# Shaping a nanobody against a ParE-like toxin

The target is a bacterial ParE-like toxin domain-containing protein. The site of interest joins the start of a helix near its N-terminus to a largely hydrophobic patch formed by several strands and the C-terminal helix.

Target sequence: MRHFASPSYWECYERLPENIRNIANKNFKLLKTNPSLPSLHLKKVKRYYSVRIGMKYRALGIGIKEGILWFWIGTHSEYDKIISQIG

Starting nanobody (VHH): QVQLVETGGGLVQPGGSLRLSCAASGFTFIVLDLGWARQVPGKGLEWVSYIGVVGITYYQDSVKGRFTISRDNAKSTVYLQMNSLKPEDTAVYYCATLLVDDRDEIVPSSWGQGTQVTVSS

Predicted structure:
């Protein structure tokens, strides 16, 4: 499974605290090598994918032909709002 | 597969305006980053503008203040309002979805067929 990111993902990423950016980098390396690792909490919610980034952050992706396109990263409270809106 | 259809091109005099539309189908529009590239005769492809899921926008310097990109998620459509058009804006305009590649460059993932804009001098 291949992983891609959009410009919007990287814009959200650049707004994160430095320690959260470091956790995101580590977790996406692990996604590429061992996506079943339980600490990642990779989930499919409807047609979207999510992973945990530390205690209070999540990333969102959508399935594409070649893999997963990650389009957003932010707090878990923002995540809850987005998931309710994008169905 | 996302499908993109551009409309709104045409012939216009310098100083005039056009509004390009890009209708998207076959994918979840609201999670896509979308943009406009143009094929200028003799210069190749260049990015004109793009708009992200969270409202992030980019404009190339030559179009800032004249062009405005927007999206309507209910209609799954991206617009490019082009004002104060100049002969150098003459090009085929393509709508595209966006990725960031391994070199951190923004690249197109899917393209429309393009729409011709001609600004006569």
């Amino acid at each position: 499974m291949r992983h891609f990111a959009s410009p919007s993902y990287w814009e959200c990423y650049e707004r994160l605290p430095e320690n959260i950016r470091n956790i995101a980098n580590k977790n996406f390396k692990l996604l590429k090598t061992n996506p079943s690792l339980p600490s990642l909490h990779l989930k499919k919610v409807k047609r979207y994918y999510s992973v945990r980034i530390g205690m209070k952050y999540r990333a969102l992706g959508i399935g594409i032909k070649e893999g997963i396109l990650w389009f957003w990263i932010g707090t878990h409270s923002e995540y809850d709002k987005i998931i309710s809106q994008i169905g | 597969q996302v499908q993109l259809v551009e409309t709104g091109g045409g012939l216009v005099q310098p100083g005039g305006s056009l509004r390009l539309s890009c209708a998207a189908s076959g994918f979840t529009f609201i999670v896509l980053d979308l943009g406009w590239a143009r094929q200028v005769p003799g210069k190749g492809l260049e990015w004109v503008s793009y708009i992200g899921v969270v409202g992030i926008t980019y404009y190339q310097d030559s179009v800032k203040g004249r062009f405005t990109i927007s999206r309507d998620n209910a209609k799954s459509t991206v617009y490019l309002q082009m004002n104060s058009l100049k002969p150098e804006d003459t090009a085929v305009y393509y709508c595209a979805t966006l990725l960031v590649d391994d070199r951190d460059e923004i690249v197109p993932s899917s393209w429309g067929q393009g729409t011709q804009v001609t600004v006569s001098s």

Every structure and binding verdict here comes from prediction, and none from experiment. Residues are numbered sequentially along each chain, without an antibody numbering scheme.

At the start, the binder's CDR1 loop covers the hydrophobic patch, with V31 among target Y48, I62, F71 and I86. Binder D33 and CDR2 meet the helix around target S8, while CDR3 lies against target A5, P7 and W10. Each variant is compared with the parent, meaning the best design so far.

## The helix start and the interface rim

D33N, in CDR1, makes a far poorer predicted binder. The parent's aspartate rests against target P7 and S8 and hydrogen-bonds to the backbone and side chain of S8. With asparagine, the model cannot place the binder reliably. The two side chains are similar in size, so charge may be what matters: a carboxylate suits the exposed backbone NH groups at the start of a helix.

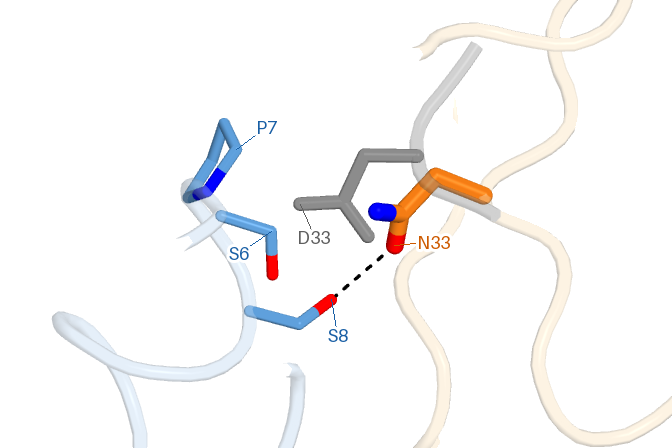
D33N beside target S6, P7 and S8, with the old side chain in gray, the new one in orange and target residues in blue. Each close-up shows one of several predicted models, with close polar atoms joined by dashes; the discussion ignores those that don't recur across predictions.

With S109E, in CDR3, predicted affinity is higher. Serine has no lasting contact with the target, whereas glutamate reaches target I64. The benefit plausibly comes from its longer carbon stem, which can lie against a hydrophobic neighbor while the charged tip stays in water. This variant becomes the parent.

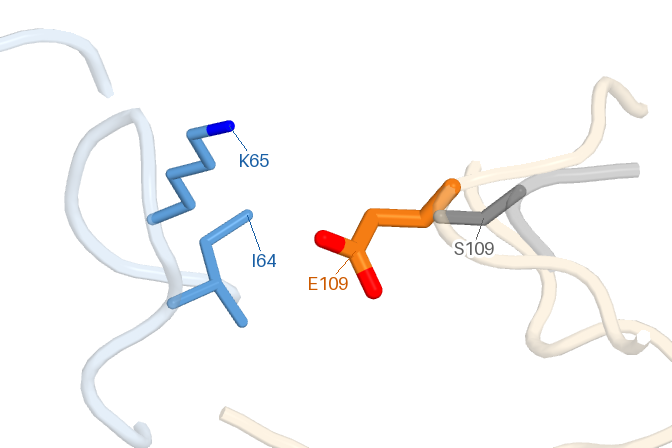
S109E near target I64 and K65.

Under the CDR1 swap D33E, the modelled interface deteriorates sharply. In place of aspartate's hydrogen bonds to target S8, there is no dependable docking at all. Glutamate keeps the charge but carries it one carbon farther out, which suggests that this position needs aspartate's reach as well as its charge. D33 stays.

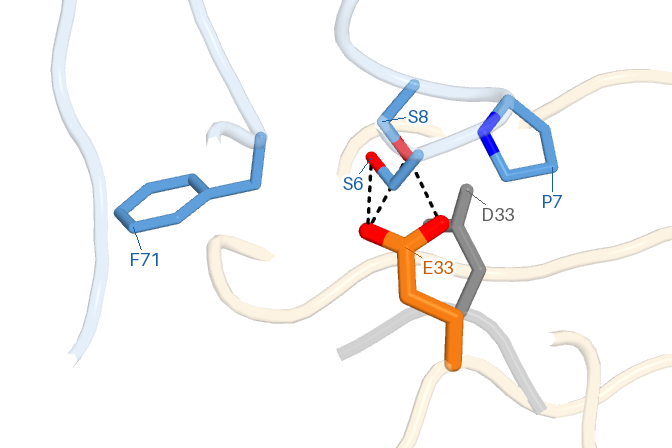
D33E with target S6, P7, S8 and F71.

T28G/I30L, also in CDR1, is far more likely to bind, by the model. Threonine leans on target I62, which glycine only grazes, and leucine gives up isoleucine's contact with target I86. Meanwhile, binder F27 gains contact with target Y48. Glycine may let the loop settle so that these aromatic rings meet, although the effects of the two swaps cannot be separated. Both join S109E in the new parent.

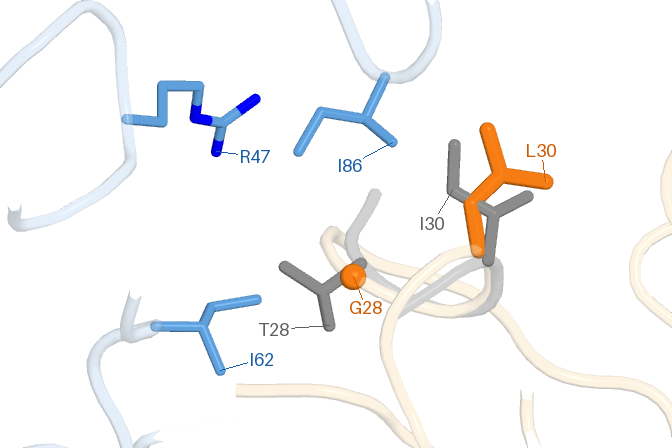
T28G/I30L with target R47, I62 and I86.

## CDR3 and the contacts around the helix

L99N/E109D changes two CDR3 residues, and predicted affinity is much lower. Asparagine still meets target F4, as leucine does, but offers a polar amide to the aromatic ring. Aspartate, shorter than glutamate, scarcely reaches target I64. Either could weaken the hydrophobic contact, and neither is kept.

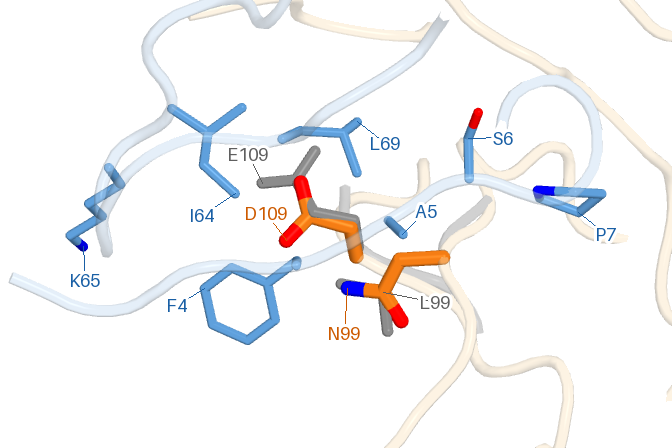
L99N/E109D among target residues including F4, I64 and L69.

Pairing a CDR2 swap with one in CDR3, G52S/L99P gives a far poorer predicted binder. In the parent, G52 brushes target S8 and L99 lies against target F4; the variant has no trustworthy bound arrangement. Serine might crowd the helix, or proline might distort CDR3, but no contacts are available to decide. The parent stands.

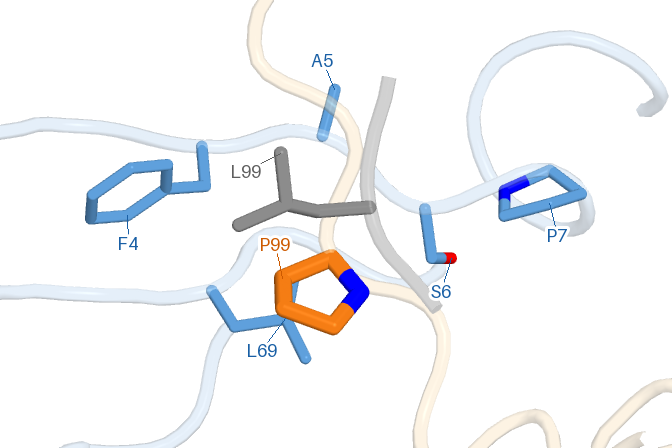
L99P beside target F4, A5, S6, P7 and L69.

D33F/I56T, spanning CDR1 and CDR2, is much less likely to bind, by the model. The parent's D33 bonds to target S8 and its I56 touches target E11, but the variant cannot be placed with confidence and is dropped. A phenylalanine ring cannot supply those hydrogen bonds, which fits the earlier swaps at position 33, though threonine may contribute too.

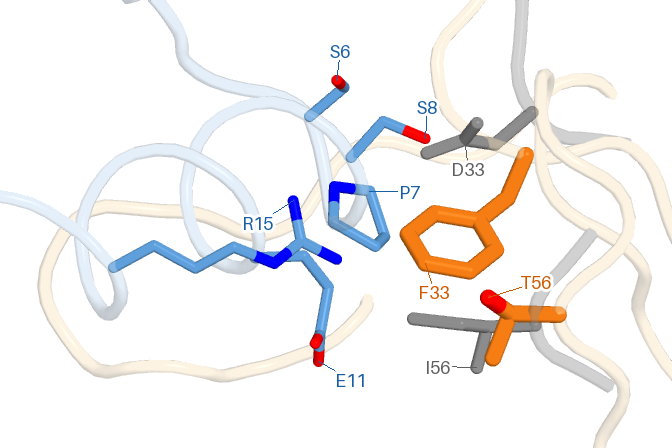
D33F/I56T laid onto the parent's pose, with target S6, P7, S8, E11 and R15.

## The hydrophobic patch and the CDR2 edge

G28W/V31F puts two aromatic residues into CDR1, and the modelled interface deteriorates greatly. Tryptophan spreads over target R47, Y48 and I62, while binder F27 loses its hold on Y48 and I62. Phenylalanine at 31 keeps target F71 and I86 but trades Y48 and I62 for I82. The added bulk seems to displace existing contacts, and the parent is retained.

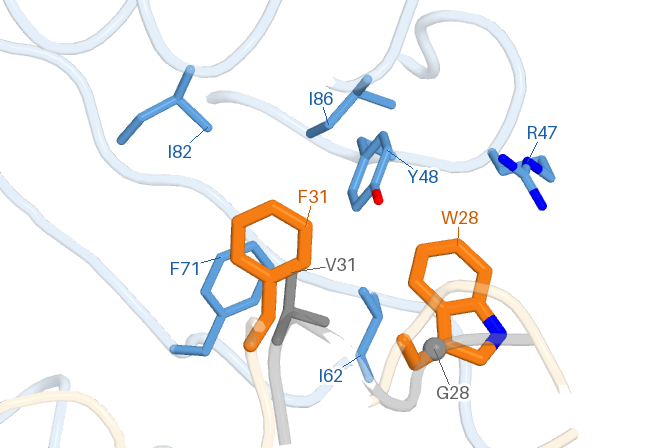
G28W/V31F with target R47, Y48, I62, F71, I82 and I86.

Predicted affinity is lower with V54K, in CDR2. Valine only skims target S8, whereas lysine brings a positive charge close to target R15. Repulsion is the likely cost, and a new hydrogen bond from binder D33 to target S6 apparently does not offset it. Valine stays.

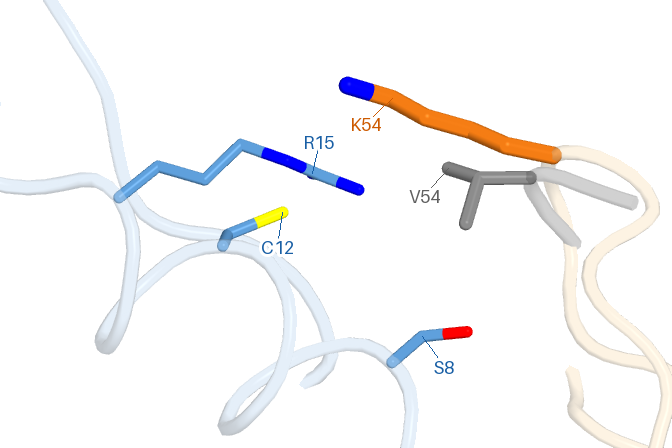
V54K near target S8, C12 and R15.

V31G, in CDR1, yields a poorer predicted binder. Valine nestles among target Y48, I62, F71 and I86, while glycine makes only faint contact with I62 and F71. As a lone swap, this is good evidence that filling the hydrophobic hollow matters to the model, and V31 is kept.

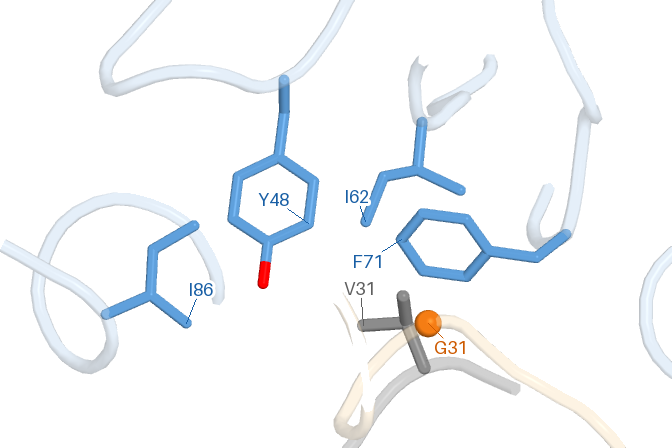
V31G amid target Y48, I62, F71 and I86.

After V53A, in CDR2, predicted affinity is about the same. Valine and alanine both hydrogen-bond to target S8 through their backbone, which probably explains why trimming the side chain matters little. With no clear gain, the parent remains.

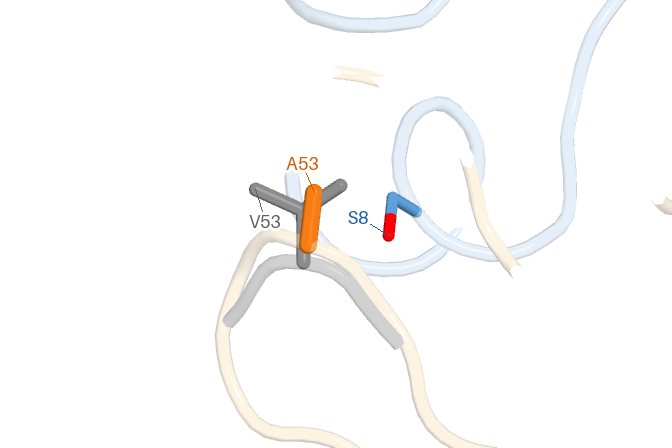
V53A next to target S8.

## Side-chain shape in CDR1 and CDR3

F27I/L98N alters CDR1 and CDR3, and the model finds it far less likely to bind. Phenylalanine spans target R47, Y48 and I62, but isoleucine holds only R47. Asparagine loses leucine's contact with target P7 and merely brushes target L69, while binder Y50 now touches P7. Both swaps shed hydrophobic contact, so either could be responsible, and both are discarded.

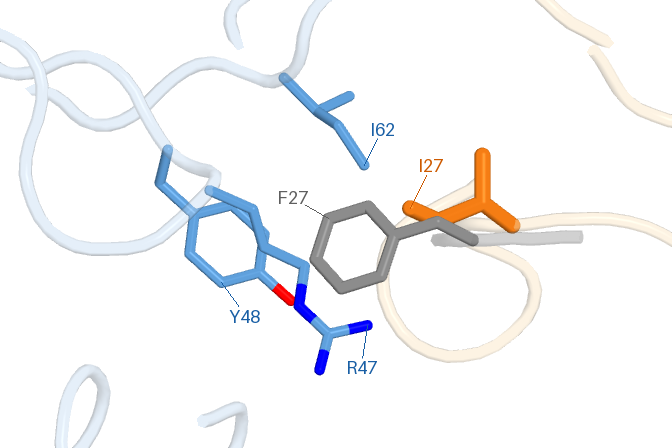
F27I with target R47, Y48 and I62.

With F27D/L99S, in the same two loops, predicted affinity falls steeply. Aspartate forms a salt bridge with target R47 but abandons target Y48 and I62. Serine replaces leucine's firm contact on target F4 with glancing ones. Elsewhere, binder E109 leaves target I64 and binder Y50 meets target P7. The salt bridge appears unable to repay so much lost packing, and the parent is unchanged.

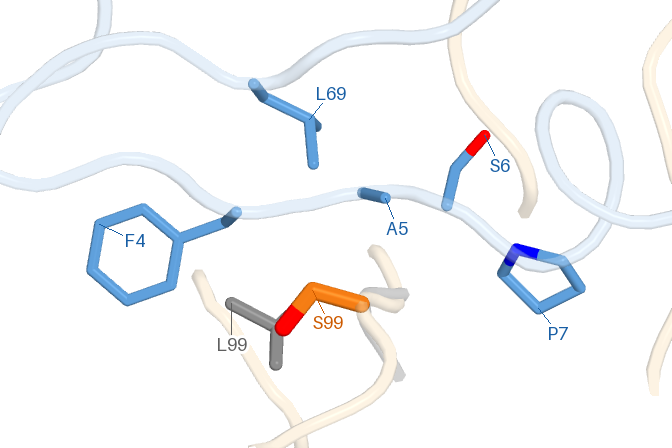
L99S beside target F4, A5, S6, P7 and L69.

The single CDR1 swap G28I produces a much poorer predicted binder. Where glycine hardly meets target I62, isoleucine presses on target R47, Y48 and I62, and binder V31 loses target Y48. A residue can thus gain contacts while the design suffers, perhaps because a side chain here keeps the rest of the loop from seating well. G28 stays.

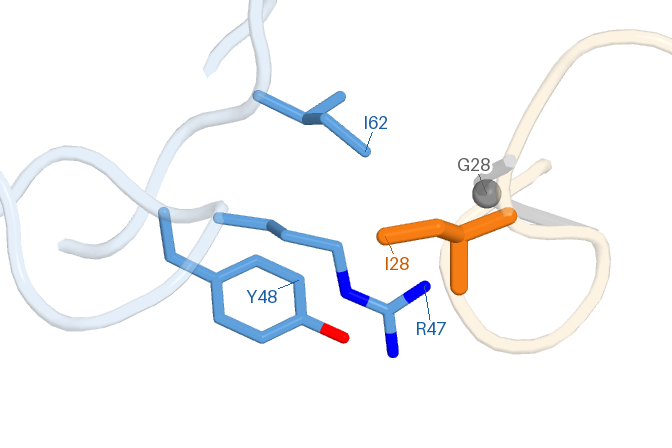
G28I against target R47, Y48 and I62.

F27I/V31I keeps both CDR1 positions hydrophobic, and the modelled interface deteriorates severely. Isoleucine at 27 again retains target R47 without Y48 or I62. Isoleucine at 31 preserves valine's contacts with target I62, F71 and I86 but also loses Y48. Shape seems to count as well as hydrophobicity, and the pair is set aside.

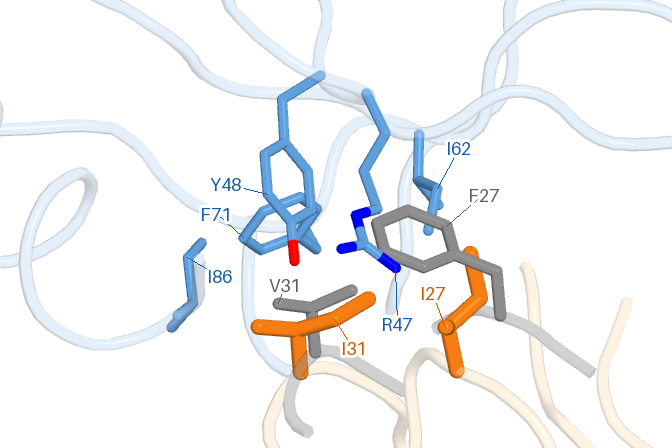
F27I/V31I with target R47, Y48, I62, F71 and I86.

L98A, in CDR3, is less likely to bind, by the model. Alanine still touches target P7, as leucine does, and binder Y50 joins it there, so the contacts do not readily explain the decline. The smaller side chain may bury less surface or support the loop less well. Leucine is retained.

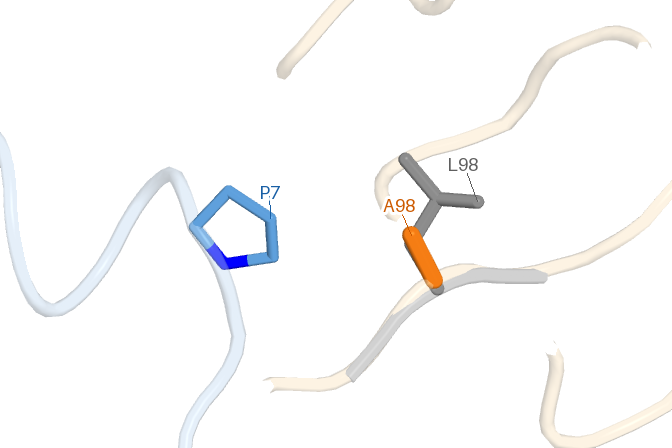
L98A beside target P7.

For G28P/L30I, in CDR1, predicted affinity is far lower. Proline sits more firmly on target I62 than glycine does, and isoleucine restores the contact with target I86 that leucine lacks. Binder F27 also picks up target I64, and binder V53 settles against target S8. However, binder F27 and V31 both lose target Y48, and V31 loses target I86 too. Those losses seem to outweigh the gains, and neither swap is adopted.

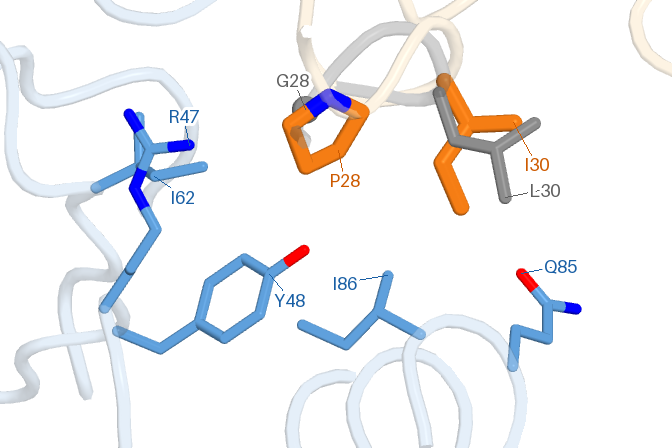
G28P/L30I with target R47, Y48, I62, Q85 and I86.

V31F/D33V, again in CDR1, makes a far poorer predicted binder. In the parent these positions fill the hydrophobic hollow and bond to target S8; for the variant, the model finds no convincing placement. Crowding at 31 and lost hydrogen bonding at 33 are both plausible causes. The parent stands.

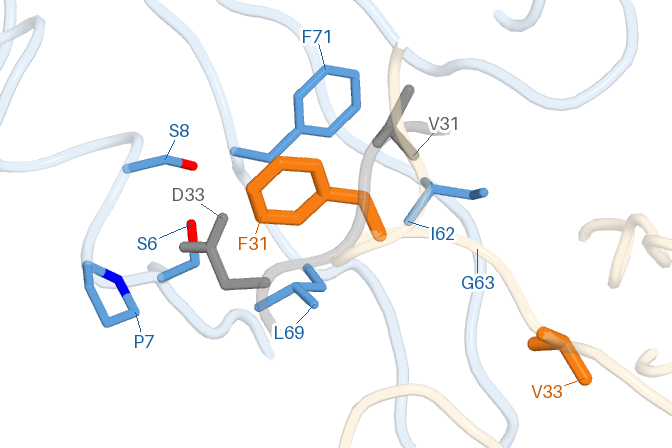
V31F/D33V among target residues including P7, S8, I62 and F71.

## What the target wants from a binder

The best design overall is T28G/I30L/S109E, a far better predicted binder than the starting nanobody, with a confidently modelled interface.

Final sequence: QVQLVETGGGLVQPGGSLRLSCAASGFGFLVLDLGWARQVPGKGLEWVSYIGVVGITYYQDSVKGRFTISRDNAKSTVYLQMNSLKPEDTAVYYCATLLVDDRDEIVPESWGQGTQVTVSS

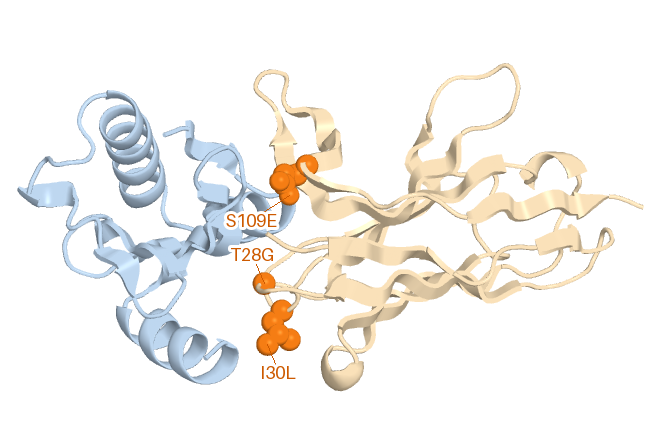
The whole final complex, with the target in pale blue, the binder in pale orange and the side chains that differ from the start as orange spheres.

At the helix start, the predictions favor aspartate at binder position 33, hydrogen-bonded to target S8; even asparagine and glutamate fail to substitute. Around it, they favor keeping binder L98 on target P7 and probably L99 on target F4, though L99 is changed only in pairs. Binder position 53 works through its backbone and accepts valine or alanine. Binder V100 bonds to the backbone of target A5 and touches target P7 and W10, while binder I106 and I56 meet target P7 and E11 respectively, but no variant isolates their contributions.

On the hydrophobic patch, the predictions favor an aromatic F27 and a compact V31 in the binder, both reaching target Y48 and I62. They go best with glycine at 28, alongside leucine at 30, whose own effect is unresolved. At the rim, glutamate at binder position 109 is preferred to serine and is long enough to reach target I64.

The predictions argue against bulk at binder position 28, an emptied hollow at 31, and positive charge near target R15. Paired swaps also caution against enlarging V31 or replacing the hydrophobic residues at 27, 98 and 99 with small polar ones. A new contact, even a salt bridge, is a poor trade in these models when it comes with the loss of packing on target Y48.